The target is a helix-turn-helix protein from Actinoplanes.

Target sequence: MPDIEPPDATTIRLEVVRRAIAAEVRAEMARQNKSLRDLADVVGLSHQSLALRVRGDIAFRSDELVLLATALHVPVEQFVRLSAAADAAAVA

Starting binder sequence: SSERFKGLEKAVEKIVEAYERRAEEPNAYETFKAIMAFYEEEYKEYKRKGEVKGPERFEELRERAERVLERLRRQ

This is the structural model for those sequences.
């Protein structure tokens, strides 16, 4: 196997991944009618810090995603399926 | 902190396990590649801060991820 540098996101940019994860989190919050106020303490963030991540302006840390998934009772890999983001990047 | 780094390893392990089981699907290679690149950036941050100590499970996870990428690439 070639000695490959860290995966290159030339097809799907890191910014797209960040926003796609945020979109999945927002979708699950909406499905469960959960607000930033409901979740901030559980994930160890201020309301403002969580808002930035949910908007897609700041990346969720992986541990924050795990805590969020636990609080929302879903597997963490749900937030990183990204098939819609991959499709969008392919069209662009 | 080392607790946050353990969180990274836990999250990445769950994701790698999901893709190890994933059937051959359109875009699986590009999606998983992008996800791994995303978490490599988080890992590099912990490494720069000196928060990665001792034997690293993340390197084992990276090797597993590379094998998954090789399989998906052949699709």
């Amino acid at each position: 196997m070639p000695d490959i540098e860290p995966p290159d996101a030339t097809t799907i940019r890191l910014e797209v991944v960040r926003r796609a994860i945020a979109a999945e989190v927002r979708a699950e919050m909406a499905r469960q009618n959960k607000s930033l106020r409901d979740l901030a303490d559980v994930v160890g963030l201020s309301h403002q810090s969580l808002a930035l991540r949910v908007r897609g302006d700041i990346a969720f840390r992986s541990d924050e995603l795990v805590l969020l998934a636990t609080a929302l009772h879903v597997p963490v890999e749900q937030f990183v399926r990204l098939s819609a983001a991959a499709d969008a990047a392919a069209v662009a | 902190s080392s607790e946050r780094f353990k969180g990274l390893e836990k999250a990445v392990e769950k994701i790698v396990e999901a893709y190890e089981r994933r059937a051959e699907e359109p875009n699986a290679y590009e999606t998983f590649k992008a996800i791994m690149a995303f978490y490599e950036e988080e890992y590099k941050e912990y490494k720069r801060k000196g928060e990665v100590k001792g034997p690293e499970r993340f390197e084992e996870l990276r090797e597993r991820a590379e094998r998954v990428l090789e399989r998906l690439r052949r699709q």

Every structure and binding effect described here is a computed prediction, and none has been measured.

The first trial swaps the binder's glycine 7 to glutamate, phenylalanine 38 to isoleucine and glutamate 66 to tryptophan. Gly7, in helix 1, grazes target Ser62 and Asp63, while Phe38, in helix 2, rests against target Leu14, Val17, Arg18 and Ile21. Glu66, in helix 3, makes no lasting contact. The combination is expected to reduce affinity sharply, and no reliable bound arrangement emerges. Isoleucine may fill the largely hydrophobic patch less well than a ring, and Glu7 may repel target Asp63.

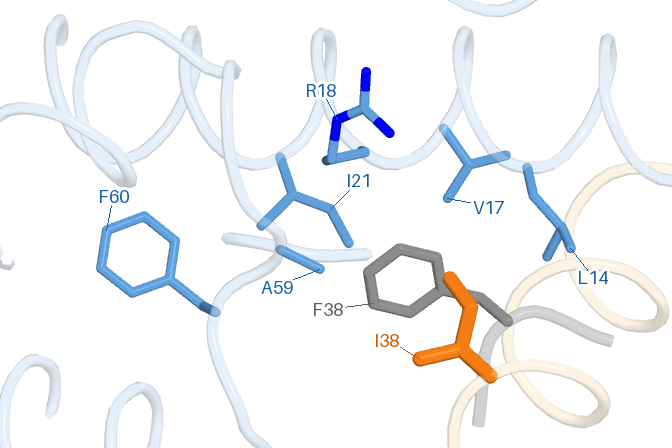
Phenylalanine 38 to isoleucine near target Leu14, Val17, Arg18 and Ile21, with the old side chain gray, the new one orange and target residues blue. Here and below, any dashes link polar atoms that lie close in one sampled model; the description keeps to bonds found in a majority of the models.

Back on the starting binder, the next trial changes leucine 8 to methionine and tyrosine 39 to arginine. Both old residues lean on target Ser62, and Leu8 also forms a backbone hydrogen bond with it. These swaps are expected to hurt badly, leaving the binder's placement uncertain. Arginine may be the trouble, since it brings a charge close to hydrophobic target side chains.

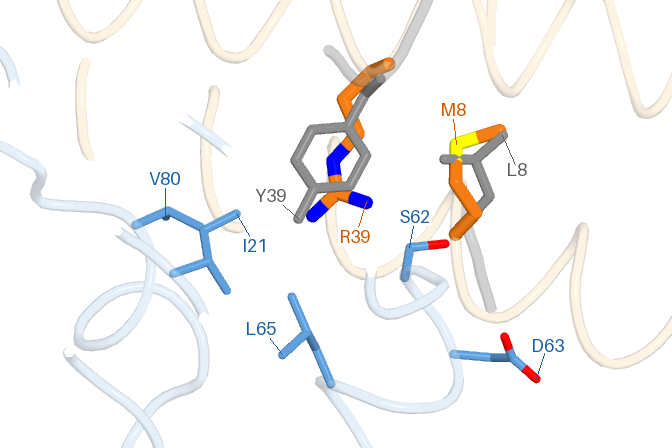
Tyrosine 39 to arginine and leucine 8 to methionine, overlaid on the earlier pose near target Ser62, Asp63 and Leu65.

Trial 3 pairs glycine 7 to lysine, beside target Ser62 and Asp63, with methionine 36 to glutamine, a helix 2 position without regular target contact. A steep drop in affinity is expected, again with no dependable complex. Lysine could in principle attract target Asp63, so space may matter more than charge here.

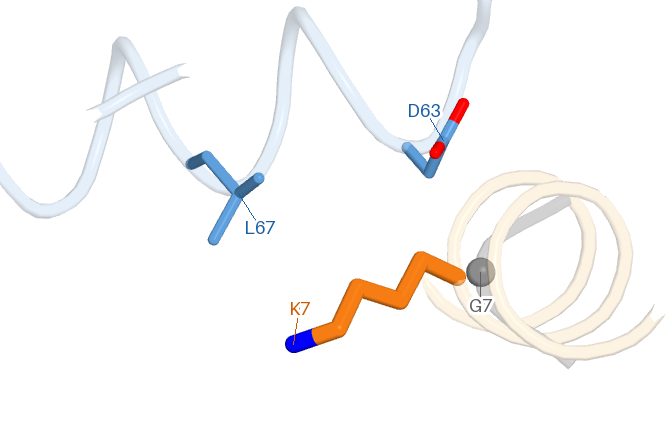
Glycine 7 to lysine, overlaid on the earlier pose near target Asp63 and Leu67.

In trial 4, glycine 7 to asparagine comes with glutamate 41 to arginine. Gly7 only brushes the target, whereas Glu41 lies against target Leu14. This pair, too, is expected to hurt greatly, and its docking is unresolved. Acidic, basic and neutral replacements for Gly7 have now fared alike, suggesting little room there, though each had company.

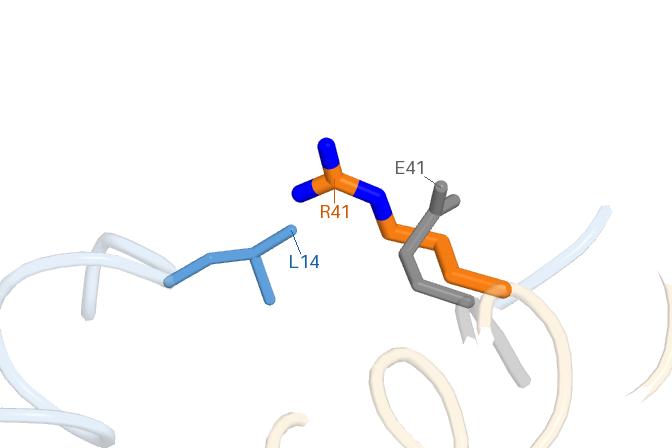
Glutamate 41 to arginine, overlaid on the earlier pose beside target Leu14.

Trial 5 turns to helix 2, swapping alanine 37 to lysine and glutamate 45 to proline. Ala37 skims target Leu14, and Glu45 forms a salt bridge with target Arg61. Affinity is expected to fall a long way, with no convincing fit to inspect. Proline removes the bridging charge and lacks the backbone hydrogen that holds a helix together, making it a plausible cause.

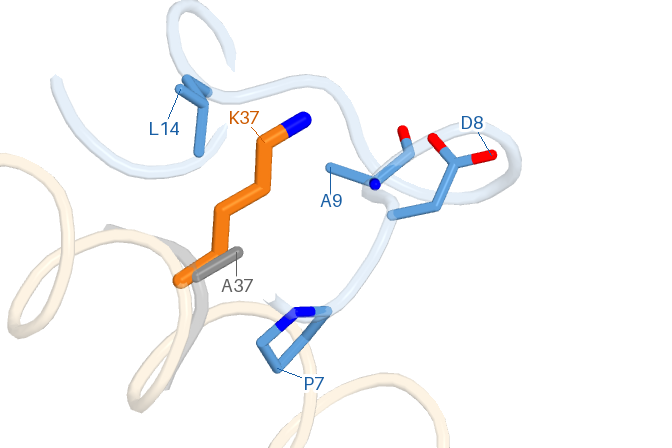
Alanine 37 to lysine, overlaid on the earlier pose near target Pro7, Asp8, Ala9 and Leu14.

Trial 6 swaps alanine 18 to tyrosine, threonine 31 to tyrosine and tyrosine 39 to phenylalanine. The old residues touch target Glu77, Leu82 and Ser62, respectively. Together the swaps are expected to enhance affinity greatly, and this becomes the working design.

Each new ring keeps the old contact and extends it: Tyr18 reaches target Arg81, Tyr31 reaches target Ala20 and Val80, and Phe39 reaches target Leu65. The binder's unchanged Tyr19 also gains a hydrogen bond to the backbone of target Val80, although binder Ile35 and Glu41 let go of target Leu82 and Leu14. Broader coverage of hydrophobic surface probably explains the gain, but no single swap can claim it.

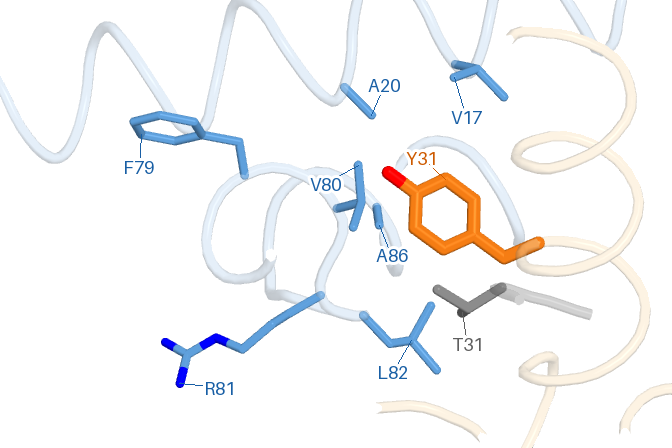
Threonine 31 to tyrosine among target Val17, Ala20, Val80 and Leu82.

Next come phenylalanine 38 to tyrosine and glycine 54 to asparagine. In the working design, Phe38 sits against target Val17, Arg18, Ile21 and Ala59, while Gly54 occupies a loop with no lasting target contact. The pair is expected to help, and both swaps carry forward.

Tyr38 preserves the ring's packing and adds a hydrogen bond to the backbone of target Phe60. Elsewhere, binder Glu41 regains target Leu14 and binder Tyr31 loses target Ala20. Since Asn54 still does not engage the target, the likelier explanation is tyrosine's hydroxyl finding a polar partner at the edge of a greasy patch.

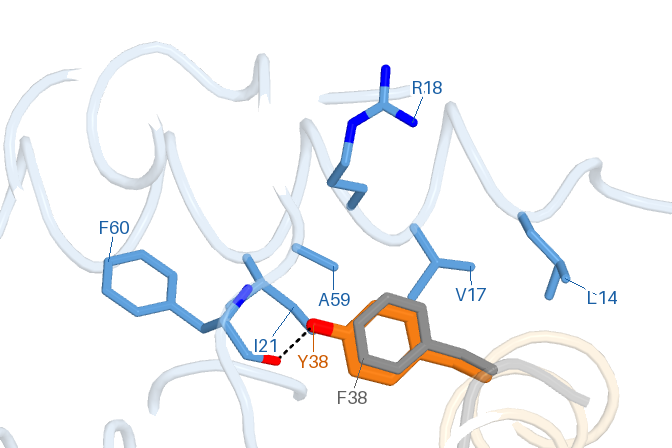
Phenylalanine 38 to tyrosine among target Val17, Arg18, Ile21, Ala59 and Phe60.

Trial 8 changes glutamate 25 to aspartate, tyrosine 38 to arginine and glutamate 42 to aspartate. Glu25, in a loop, touches target Leu82, and Tyr38 holds the patch just described. Glu42 packs against target Arg61 and Ser62 and hydrogen bonds to Ser62, including its backbone. A large loss of affinity is expected.

Asp25 keeps its contact, and Asp42 keeps the hydrogen bonds, though not the packing on target Ser62. Arg38 retains only target Ala59. Losing the ring's snug fit and its backbone hydrogen bond is probably the main cost.

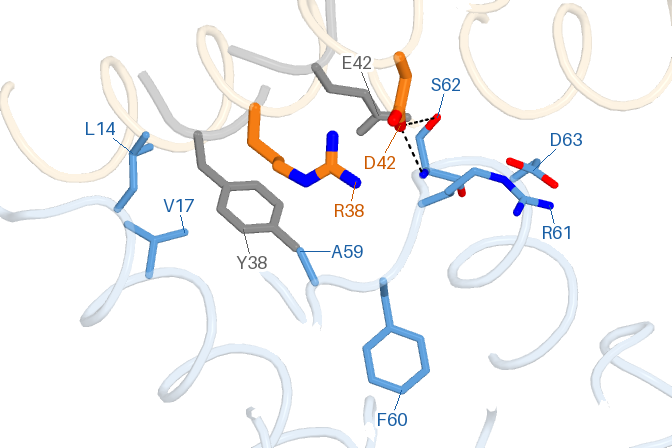
Tyrosine 38 to arginine and glutamate 42 to aspartate near target Val17, Ala59, Phe60, Arg61 and Ser62.

Trial 9 makes two swaps in helix 1, glutamate 3 to arginine and tyrosine 18 to glutamine. Glu3 just brushes target Asp63, and Tyr18 lies against target Glu77 and Arg81. The result is expected to enhance affinity and becomes the working design.

Gln18 stays against target Glu77 and hydrogen bonds to the backbones of both Glu77 and Leu82. Its amide can donate and accept hydrogen bonds, which seems to suit this exposed backbone. Arg3 remains marginal, though its charge may be more welcome near target Asp63. Binder Asn27 also picks up target Ala85 and Ala89, while binder Tyr31 leaves target Leu82 and Ala86.

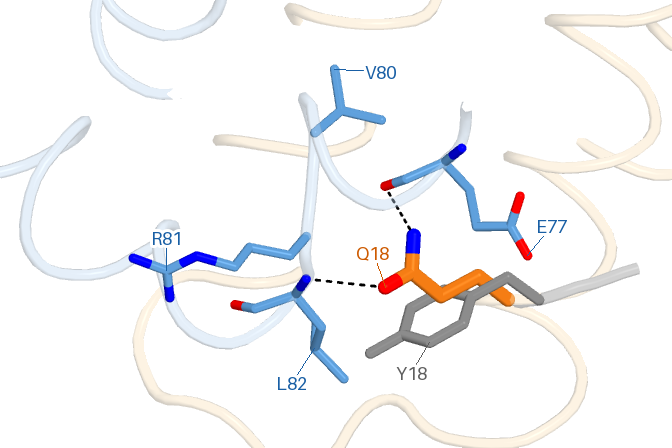
Tyrosine 18 to glutamine near target Glu77, Val80, Arg81 and Leu82.

The following trial swaps arginine 22 to glutamate, glutamate 30 to arginine and phenylalanine 39 to arginine. Arg22 touches target Leu82, Glu30 touches target Thr10 and Ile12, and Phe39 now only skims target Ser62 and Leu65. This set is expected to hurt severely, and no trustworthy complex appears. As in trial 2, Arg39 may put a charge where a ring belongs, though either charge reversal could contribute.

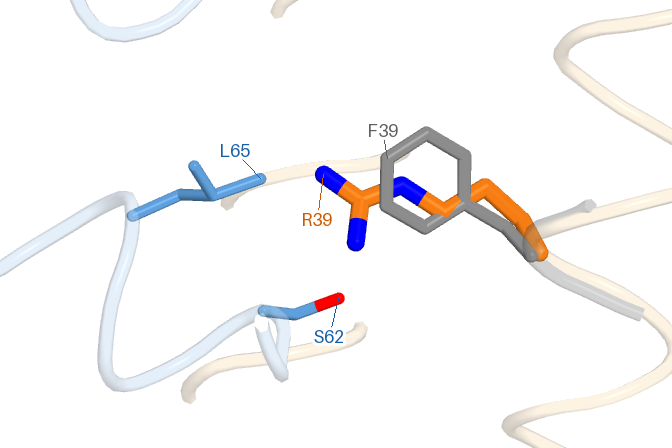
Phenylalanine 39 to arginine, overlaid on the earlier pose near target Ser62 and Leu65.

Trial 11 combines leucine 8 to phenylalanine, isoleucine 15 to tyrosine and glutamate 40 to alanine. Leu8 rests on target Ser62 and Ile15 on target Glu77 and Val80, while Glu40 has no regular partner on the target. Affinity is expected to drop sharply, and the binder finds no clear seat. Bulky rings may crowd a face of helix 1 that already fits closely.

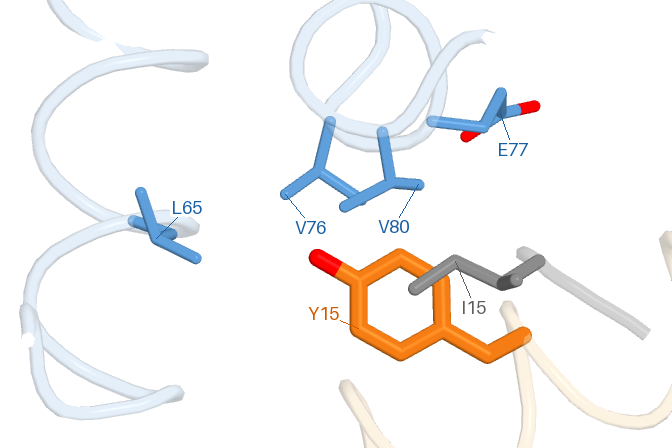
Isoleucine 15 to tyrosine near target Leu65, Val76, Glu77 and Val80.

In trial 12, glutamate 42 to leucine accompanies leucine 69 to glutamine. Glu42 grips target Arg61 and Ser62 despite the like charge of nearby target Asp63, and Leu69, in helix 3, stays out of the interface. The swaps are expected to hurt a great deal, leaving the binding arrangement in doubt. Leucine's side chain cannot hydrogen bond to target Ser62, and a polar residue at 69 might also loosen the binder's fold.

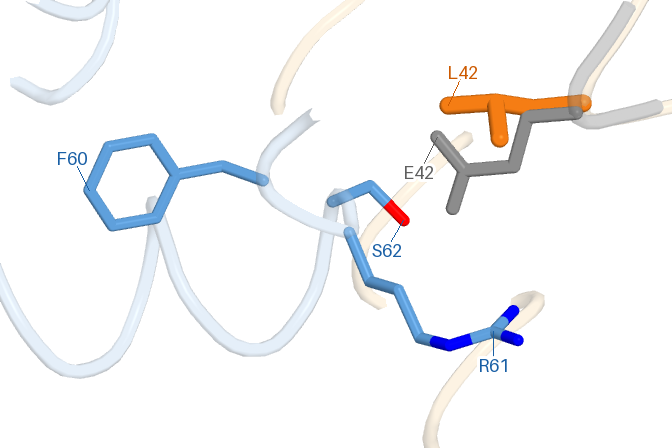
Glutamate 42 to leucine near target Phe60, Arg61 and Ser62.

Trial 13 swaps alanine 11 to tyrosine and lysine 33 to histidine. Both make only glancing contact, Ala11 with target Ser62, Val66 and Val76, and Lys33 with target Glu5. The pair is expected to reduce affinity substantially.

Yet Tyr11 packs against target Ser62, Leu65, Val66 and Val76 and hydrogen bonds to the Val76 backbone, while His33 meets target Ile4. Binder Lys10 and Lys14 lose target Val66 and Glu77, so the ring may displace its neighbors, but the contacts do not fully explain the outcome.

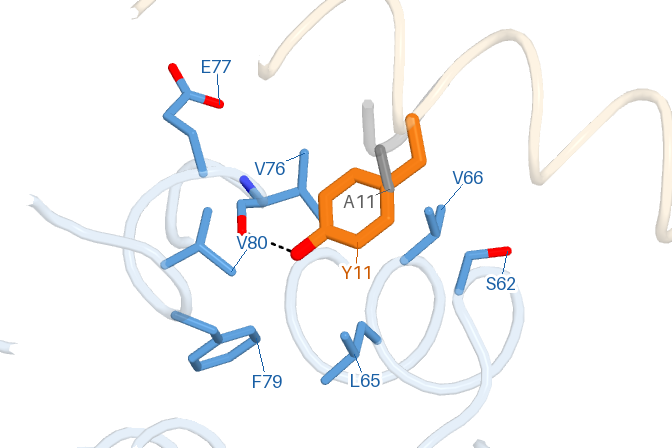
Alanine 11 to tyrosine among target Ser62, Leu65, Val66 and Val76.

Isoleucine 15 to tyrosine returns in trial 14, now with arginine 3 to asparagine. Ile15 sits on target Glu77 and Val80, and Arg3 grazes target Asp63. Much weaker binding is expected.

Asn3 loses touch with the target, Tyr15 keeps only target Val80, and the binder shifts, breaking Gln18's hydrogen bonds to the target backbone. Together with trial 11, this suggests that tyrosine is too large for position 15.

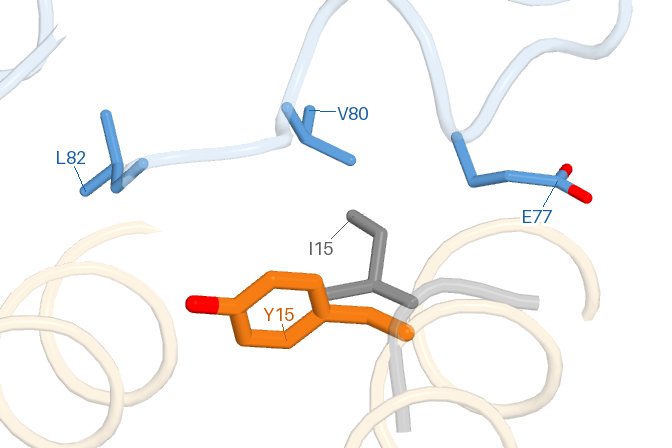
Isoleucine 15 to tyrosine near target Glu77, Val80 and Leu82.

Trial 15 shortens three side chains: glutamine 18 to asparagine, isoleucine 35 to valine and glutamate 42 to threonine. Gln18 bonds to the backbone of target Glu77 and Leu82, Ile35 touches target Val80, and Glu42 holds target Arg61 and Ser62. The trimming is expected to hurt considerably.

The binder moves, and Asn18 makes no lasting contact. Val35 keeps target Val80 and adds Val17. Thr42 still hydrogen bonds to target Ser62 and touches Asp63, but loses the backbone bond. The shorter polar side chains probably cannot reach their backbone partners.

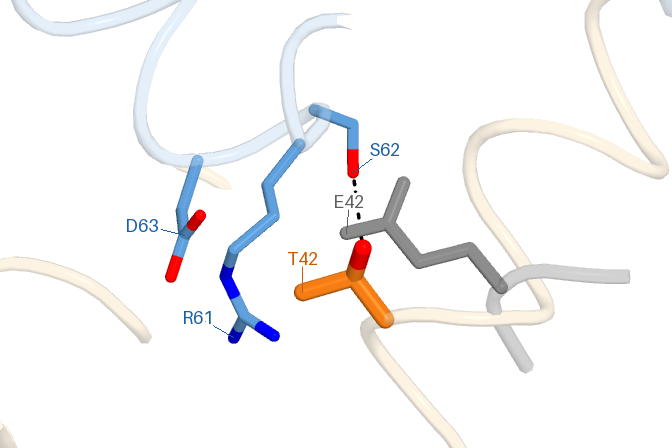
Glutamate 42 to threonine near target Arg61, Ser62 and Asp63.

Trial 16 swaps arginine 4 to asparagine and tyrosine 31 to arginine. Arg4 lies against target Asp63 and the like-charged Arg61, while Tyr31 nestles among target Ile12, Ala20, Ala84, Ala85 and Ala88. These swaps are expected to reduce affinity steeply.

Asn4 keeps only target Asp63. Arg31 trades the hydrophobic cluster for target Leu82 and a salt bridge with target Asp87. The binder shifts, and its Gln18 and Tyr19 lose their hydrogen bonds to the target backbone, a cost the new bridge apparently cannot cover.

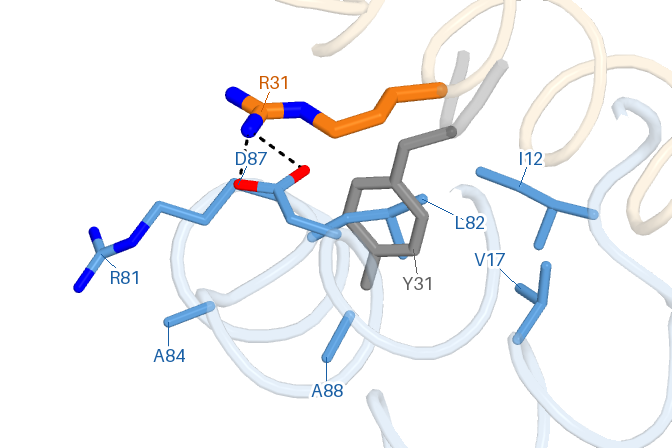
Tyrosine 31 to arginine near target Ile12, Leu82, Ala84, Asp87 and Ala88.

The best design overall is the one from trial 9, with a confidently modelled interface and far higher expected affinity than the start. It carries Arg3, Gln18, Tyr31, Tyr38, Phe39 and Asn54.

Final binder sequence: SSRRFKGLEKAVEKIVEQYERRAEEPNAYEYFKAIMAYFEEEYKEYKRKGEVKNPERFEELRERAERVLERLRRQ

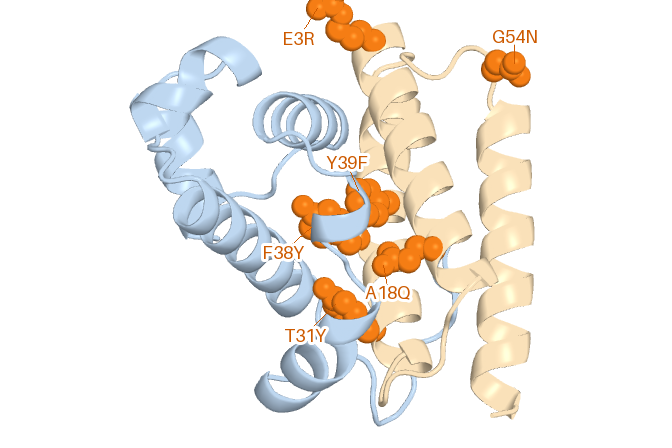
The final complex, with the target pale blue, the binder pale orange and side chains that differ from the start shown as orange spheres.

For this target, the predictions favor aromatic rings on binder helix 2: tyrosine at 31 against target Ile12 and nearby alanines, tyrosine at 38 between target Val17, Ile21 and the Phe60 backbone, and phenylalanine at 39 near target Leu65. They also favor side chains long enough to hydrogen bond to the target's backbone, with binder Gln18 reaching Glu77 and Leu82, binder Tyr19 reaching Val80, and binder Glu42 reaching Ser62.

Along binder helix 1, the predictions favor keeping Gly7 and Ala11 small, with leucine at 8 and isoleucine at 15. They argue against arginine in place of the helix 2 rings, proline at 45, shorter side chains at 18 and 42, and a nonpolar one at 42. Because every swap came with others, these preferences are inferences from combinations.